Student: Which surface of the target does this minibinder cover? The target is a bacterial head decoration protein: MTTAFPPKDPAAVLDYQVDWSAWLAEGETINEGAVAIAAPGLTVNPAGKTTAVSGGKVTFWLGGGVAETFCDVSCQVTTSAGRTDRRTIPLRVAARSIT

The starting binder has 65 residues: SLRVKTIEIGGNRLTIEYNPDTKTAKITIEVKRPGEPILSQSMEVSEEELDEMIEWAKEQLKELS

Predicted structure:
């Protein structure tokens, strides 16, 4: 079963986080300038939002999207030890159906 | 001051942080798998929307479990 983000309403602009802490070795940190977020079909960091690193956590913002589609959100990090990894995570765009 | 509640569903987590000064809440949905980075989405909602958003978030966590 593939891990996915919770679904996103097309009108929402929300912060998302990928927590790399369990992947990092003790004392290993994520280089802030070496984080790459790509999300074709979505808007990354709209309206002056920025990608942030705190501890092993990478936080970024996503907006937009077309309802009833899946988008691939990739988060690539490079660490203080020179290790690079990328996770590509599916995100379903769906209007919230609750009332 | 913030009021915080955490609910666990199938190893995933829902956190609600209510701010009575602004009458808003921050809802955080965490999806967790062993050996994988933890994924989360956060949203701010008004207190009028809060009950509906909590029920929606619980439904999503069941689907993601």
């Amino acid at each position: 079963m593939t891990t996915a983000f919770p679904p996103k309403d097309p009108a929402a602009v929300l912060d998302y986080q990928v927590d790399w802490s369990a992947w990092l070795a003790e004392g290993e940190t994520i280089n802030e300038g070496a984080v790459a977020i790509a999300a074709p079909g979505l808007t990354v960091n709209p309206a002056g939002k920025t990608t942030a690193v705190s501890g092993g956590k990478v936080t970024f913002w996503l907006g937009g999207g077309v309802a009833e589609t899946f988008c691939d959100v990739s988060c690539q990090v490079t660490t203080s030890a020179g290790r690079t990894d990328r996770r590509t995570i599916p995100l379903r765009v769906a209007a919230r159906s609750i009332t | 001051s913030l009021r915080v509640k955490t609910i666990e569903i199938g190893g995933n987590r829902l956190t609600i942080e209510y701010n009575p000064d602004t009458k808003t809440a921050k809802i955080t949905i965490e999806v967790k798998r062993p050996g994988e980075p933890i994924l989360s989405q956060s949203m701010e909602v008004s207190e009028e929307e809060l009950d509906e958003m909590i029920e929606w978030a619980k439904e999503q966590l069941k689907e993601l479990s």

Tutor: It covers the target strand from Leu14 to Asp19, the N-terminal loop around Pro6, and nearby side chains including Arg87, Ile89 and Arg96. The binder's fourth strand pairs with that strand through backbone hydrogen bonds, while its helix reaches the target's Pro7, Arg96 and Ile98. All structures and outcomes here are computed, and none is confirmed by experiment.

Student: The starting design is our baseline. True or false: leucine 39 to tyrosine strengthens binding.

Tutor: False; predicted binding gets far weaker. The binder's Leu39, on the fourth strand, nestles among the target's Thr3, Ala4, Phe5, Val18 and Ile89. The variant cannot be placed reliably, perhaps because tyrosine is too bulky and polar for this largely hydrophobic site.

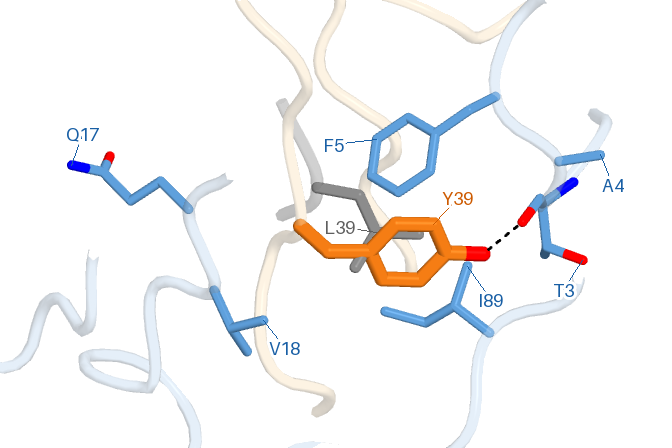
Leucine 39 to tyrosine near the target's Phe5, Val18 and Ile89, with the old side chain gray, the new one orange and target residues blue. These views use one predicted model apiece and draw its polar contacts as dashes; the discussion ignores those that don't recur across predictions.

Student: Would valine 31 to methionine, glutamate 36 to arginine, isoleucine 38 to glutamate and serine 42 to alanine together make the binder better?

Tutor: Probably not; it looks far worse. In the baseline, Val31 touches the target's Pro6, Glu36 forms a salt bridge with its Arg87, and Ile38 and Ser42 pair with its Asp19 and Asp15 backbones. The variant's position is uncertain. Like charges facing Arg87 and Asp19 may repel, but no single mutation can be blamed.

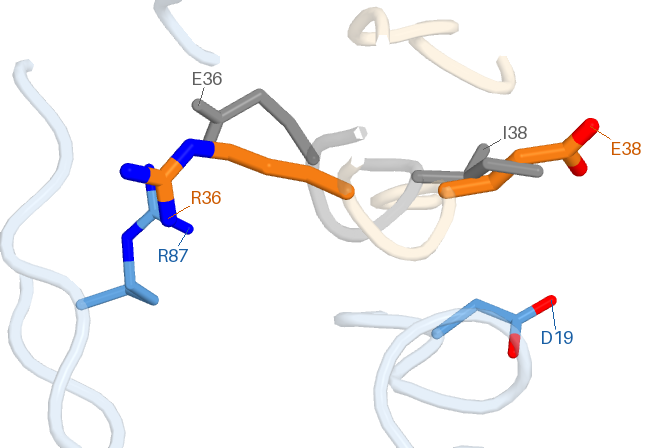
Isoleucine 38 to glutamate and glutamate 36 to arginine, overlaid on the baseline pose beside the target's Asp19 and Arg87.

Student: True or false: the threonine 6 to isoleucine variant would outperform the baseline.

Tutor: False, the two are predicted to tie. Neither side chain at this first-strand position keeps contact with the target.

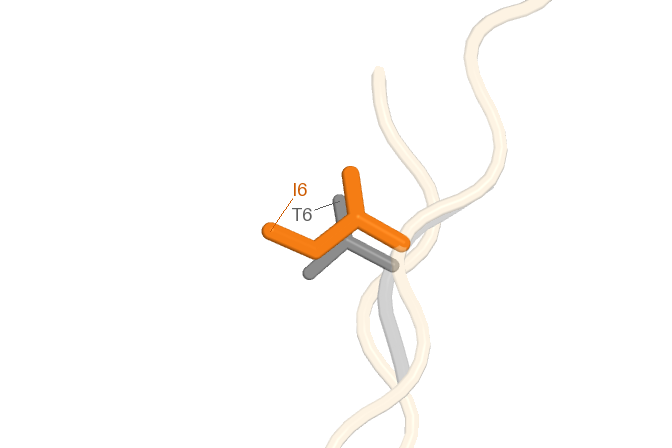
Threonine 6 to isoleucine, with no target residue close enough to draw.

Student: How would you describe the impact of isoleucine 38 to glutamine on binding?

Tutor: Strongly negative, by prediction. The binder's Ile38 hydrogen-bonds to the target's Asp19 backbone, and the variant has no dependable placement. Glutamine offers the same backbone groups, so the branched isoleucine may matter by holding the strand in shape.

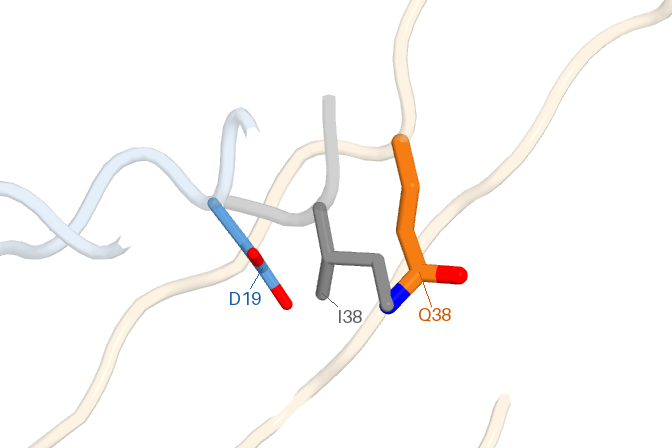
Isoleucine 38 to glutamine beside the target's Asp19.

Student: Is binding preserved, improved, or reduced following glutamate 63 to aspartate?

Tutor: Preserved, as modelled. The shorter helix side chain loses its salt bridge to the target's Arg92, suggesting that this pairing contributes little.

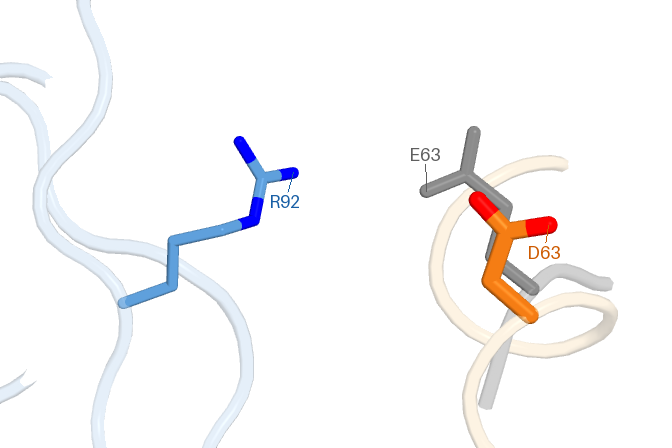
Glutamate 63 to aspartate near the target's Arg92.

Student: True or false: methionine 43 to phenylalanine strengthens binding.

Tutor: False; computed binding gets weaker. The binder's Met43, on the fourth strand, rests against the target's Leu14. Phenylalanine keeps that contact and also reaches the target's Arg96, but a rigid ring may fit less comfortably than flexible methionine.

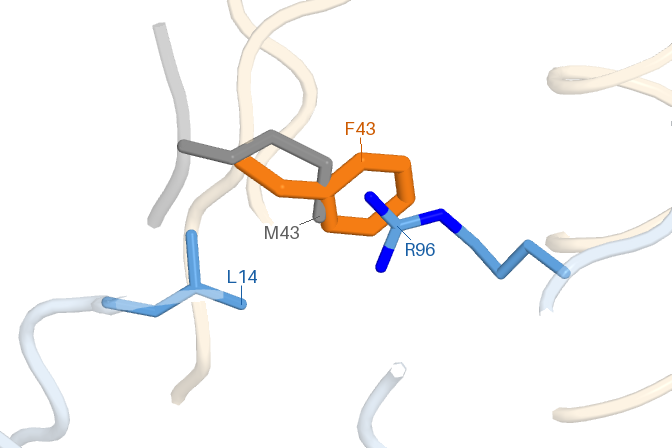
Methionine 43 to phenylalanine beside the target's Leu14 and Arg96.

Student: Would glutamine 41 to arginine, serine 42 to glycine, methionine 53 to glutamate and glutamine 60 to phenylalanine make the binder better?

Tutor: Probably, yes, and this variant becomes the baseline. On the helix, Glu53 trades methionine's contacts with the target's Arg96 and Ile98 for a salt bridge to Arg96. Phe60 covers the target's Pro6 as well as Pro7. On the strand, Arg41 keeps most of glutamine's contacts but loses a hydrogen bond to the target's Tyr16, and Gly42 retains the backbone pairing.

Elsewhere, the binder's Lys26 gains a salt bridge to the target's Asp15. Charge pairing and a ring against prolines both plausibly help, though this trial cannot separate them.

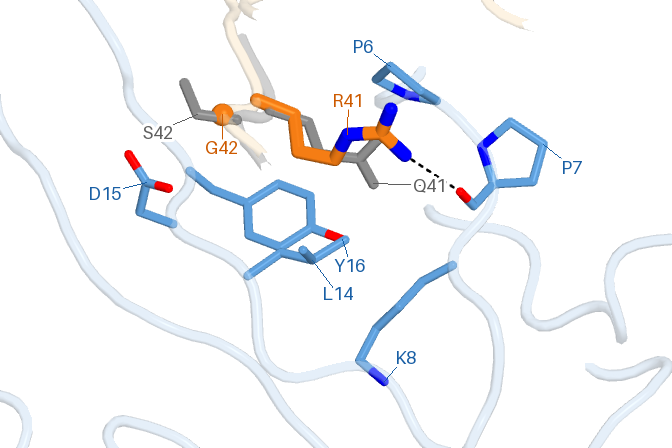
Glutamine 41 to arginine and serine 42 to glycine near the target's Pro6, Pro7, Leu14, Asp15 and Tyr16.

Student: True or false: the lysine 32 to isoleucine variant would outperform this baseline.

Tutor: False, a tie is expected. This loop position makes no lasting target contact either way. Its neighbor Arg33 loses touch with the target's Thr3 at no evident cost.

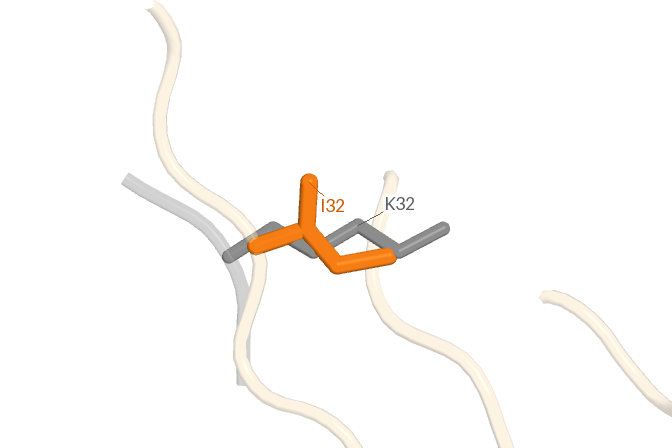
Lysine 32 to isoleucine, with no target residue nearby.

Student: What is the combined impact of isoleucine 29 to leucine, arginine 41 to phenylalanine, glycine 42 to serine and methionine 43 to phenylalanine?

Tutor: Negative, most likely. Leu29 only grazes the target's Pro6, Phe41 and Ser42 lose hydrogen bonds to its Pro7 and Asp15, and Phe43 leaves its Leu14. The binder's Lys26 also loses its salt bridge. This end of the strand pairing appears to loosen, though the responsible mutation is unclear.

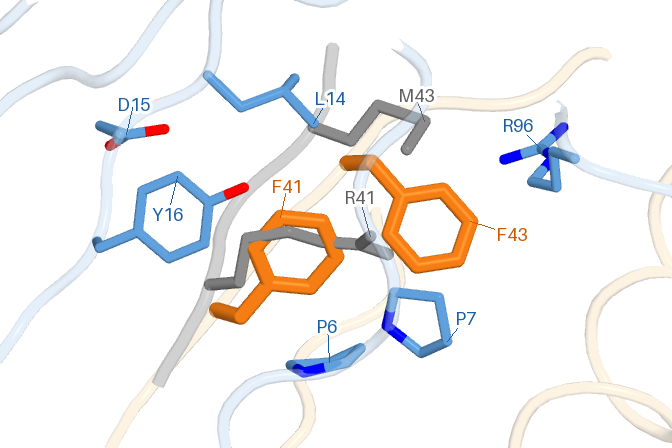
Arginine 41 and methionine 43, each to phenylalanine, near the target's Pro6, Leu14, Tyr16 and Arg96.

Student: Is binding preserved, improved, or reduced following lysine 26 to arginine?

Tutor: Preserved, in the prediction, so lysine stays. Either positive side chain reaches from the third strand to pair with the target's Asp15.

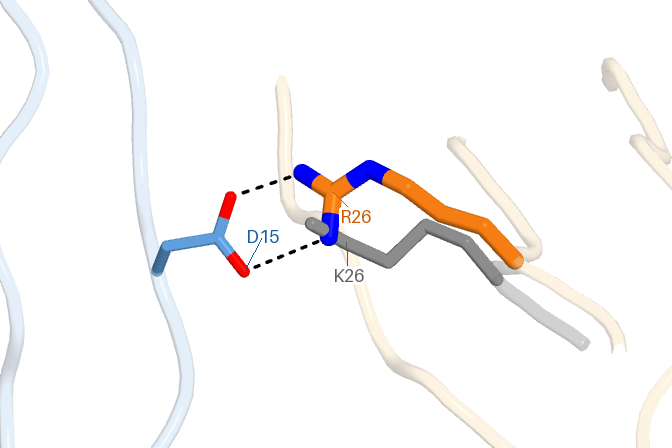
Lysine 26 to arginine beside the target's Asp15.

Student: True or false: tryptophan 56 to glutamate strengthens binding.

Tutor: True, predicted binding improves, and the mutation joins the baseline. Trp56, on the binder's helix, lies against the target's Pro7 and Arg96, whereas glutamate forms a salt bridge with Arg96. The binder's Phe60 also gains contact with the target's Ala4 and Phe5. An opposite charge seems to suit that arginine better than a large ring.

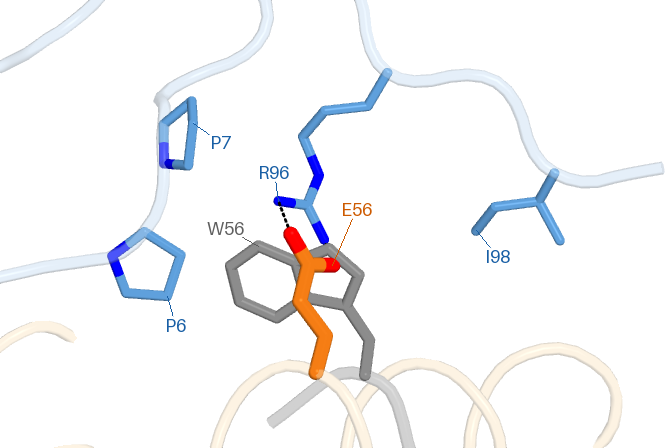
Tryptophan 56 to glutamate near the target's Pro6, Pro7, Arg96 and Ile98.

Student: Would glutamate 8 to asparagine make the binder better?

Tutor: Probably not; it looks unchanged. This first-strand position has no persistent partner on the target, with or without its charge.

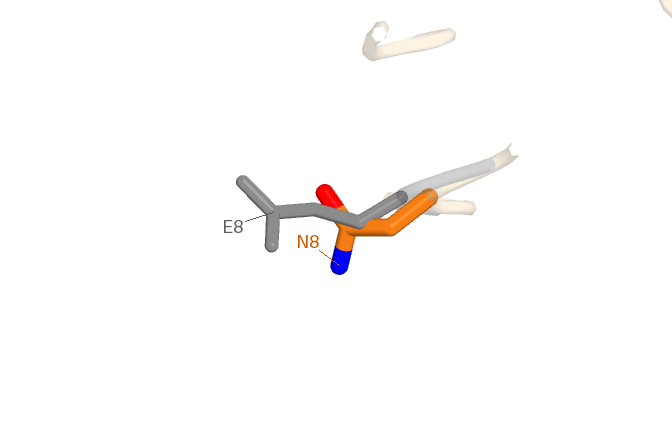
Glutamate 8 to asparagine, with no target residue in range.

Student: True or false: the arginine 41 to tyrosine variant would outperform the baseline.

Tutor: False, it is predicted to underperform by a wide margin. Arg41 now touches the target's Phe5, Leu14 and Tyr16, and tyrosine swaps Phe5 for Pro6. The binder's Lys26 and Gly42 both lose their bonds to the target's Asp15, and Met43 comes away from its Leu14. The ring may disturb the neighboring strand pairing.

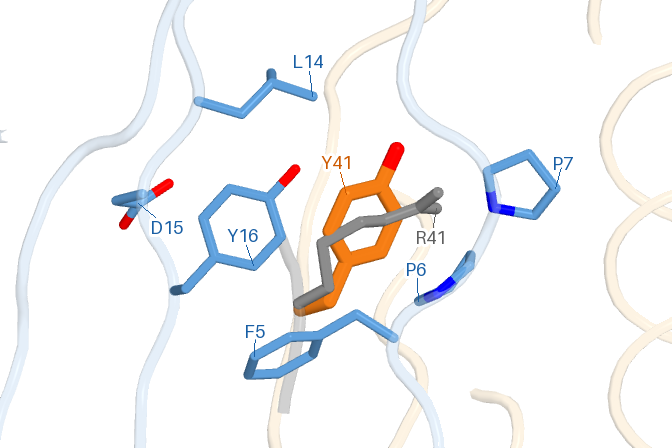
Arginine 41 to tyrosine among the target's Phe5, Pro6, Leu14, Asp15 and Tyr16.

Student: How would you describe the impact of methionine 43 to tyrosine?

Tutor: Negative, most likely. Tyrosine keeps the contact with the target's Leu14 and adds its Thr99. As with phenylalanine, extra contact brings no benefit, suggesting that this position accommodates rings poorly.

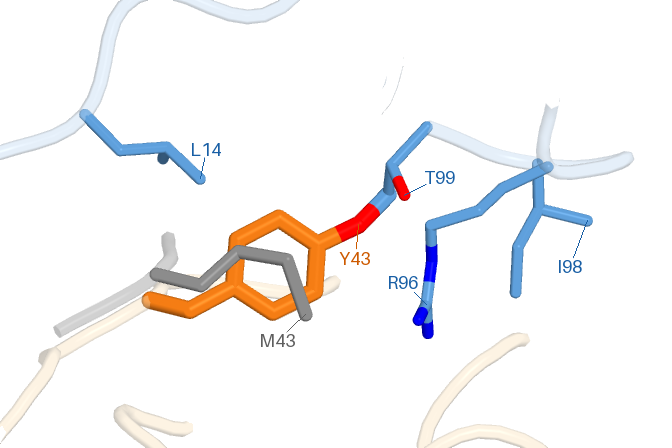
Methionine 43 to tyrosine near the target's Leu14, Arg96, Ile98 and Thr99.

Student: Is binding preserved, improved, or reduced following proline 37 to isoleucine?

Tutor: Greatly reduced, as modelled. The binder's Pro37 sits against the target's Val18, Trp20 and Arg87. Isoleucine keeps these and adds Asp19, so the contacts don't explain the drop. Proline's rigidity may shape the loop leading into the fourth strand.

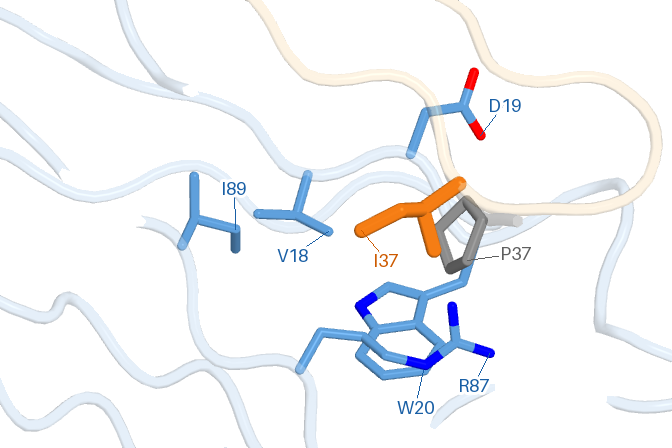
Proline 37 to isoleucine beside the target's Val18, Asp19, Trp20 and Arg87.

Student: True or false: lysine 26 to arginine strengthens binding on the present baseline.

Tutor: True, computed binding improves, and arginine is kept. Both residues form a salt bridge with the target's Asp15, so that contact alone doesn't explain the gain. The same mutation ties when the binder carries Trp56, so its effect may depend on the surrounding sequence.

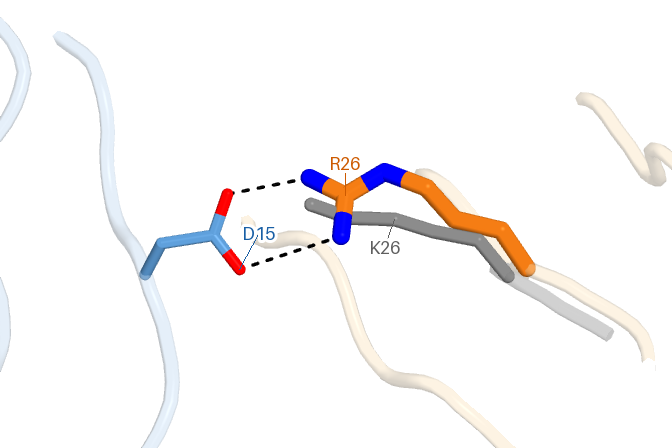
Lysine 26 to arginine next to the target's Asp15.

Student: Which design comes out best overall?

Tutor: The one carrying Arg26, Arg41, Gly42, Glu53, Glu56 and Phe60. Its interface is confidently modelled, and it is predicted to bind far better than the start: SLRVKTIEIGGNRLTIEYNPDTKTARITIEVKRPGEPILSRGMEVSEEELDEEIEEAKEFLKELS

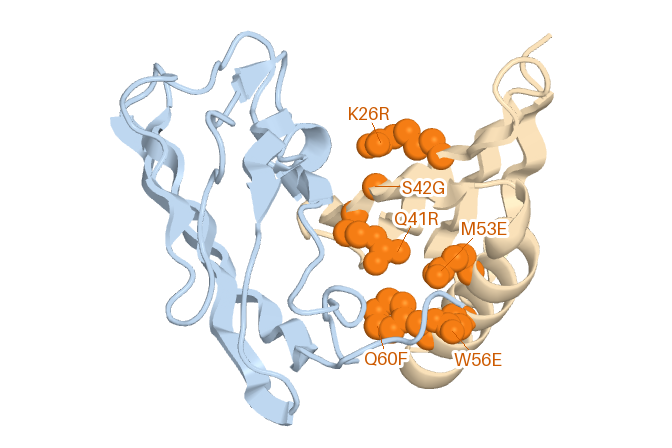
The final complex, with the target pale blue, the binder pale orange and side chains that differ from the start as orange spheres.

Student: What does this target want from a binder?

Tutor: The predictions favor a strand whose positions 38, 40 and 42 pair with the backbone of the target's Asp19, Gln17 and Asp15. Around it, they prefer proline at 37, branched isoleucine at 38, leucine at 39 against the target's Phe5, Val18 and Ile89, and flexible arginine and methionine at 41 and 43 beside its Leu14.

They also favor complementary charges: arginine at 26 for the target's Asp15, and glutamate at 56 for its Arg96. The best design adds Glu53 toward that same arginine, Glu36 toward the target's Arg87 and aromatic Phe60 over its N-terminal loop, though none of these is tested alone.

The predictions argue against tyrosine at 39 or 41, aromatic rings at 43, glutamine at 38 and isoleucine at 37. The mutations tried at binder positions 6, 8, 32 and 63 make little difference.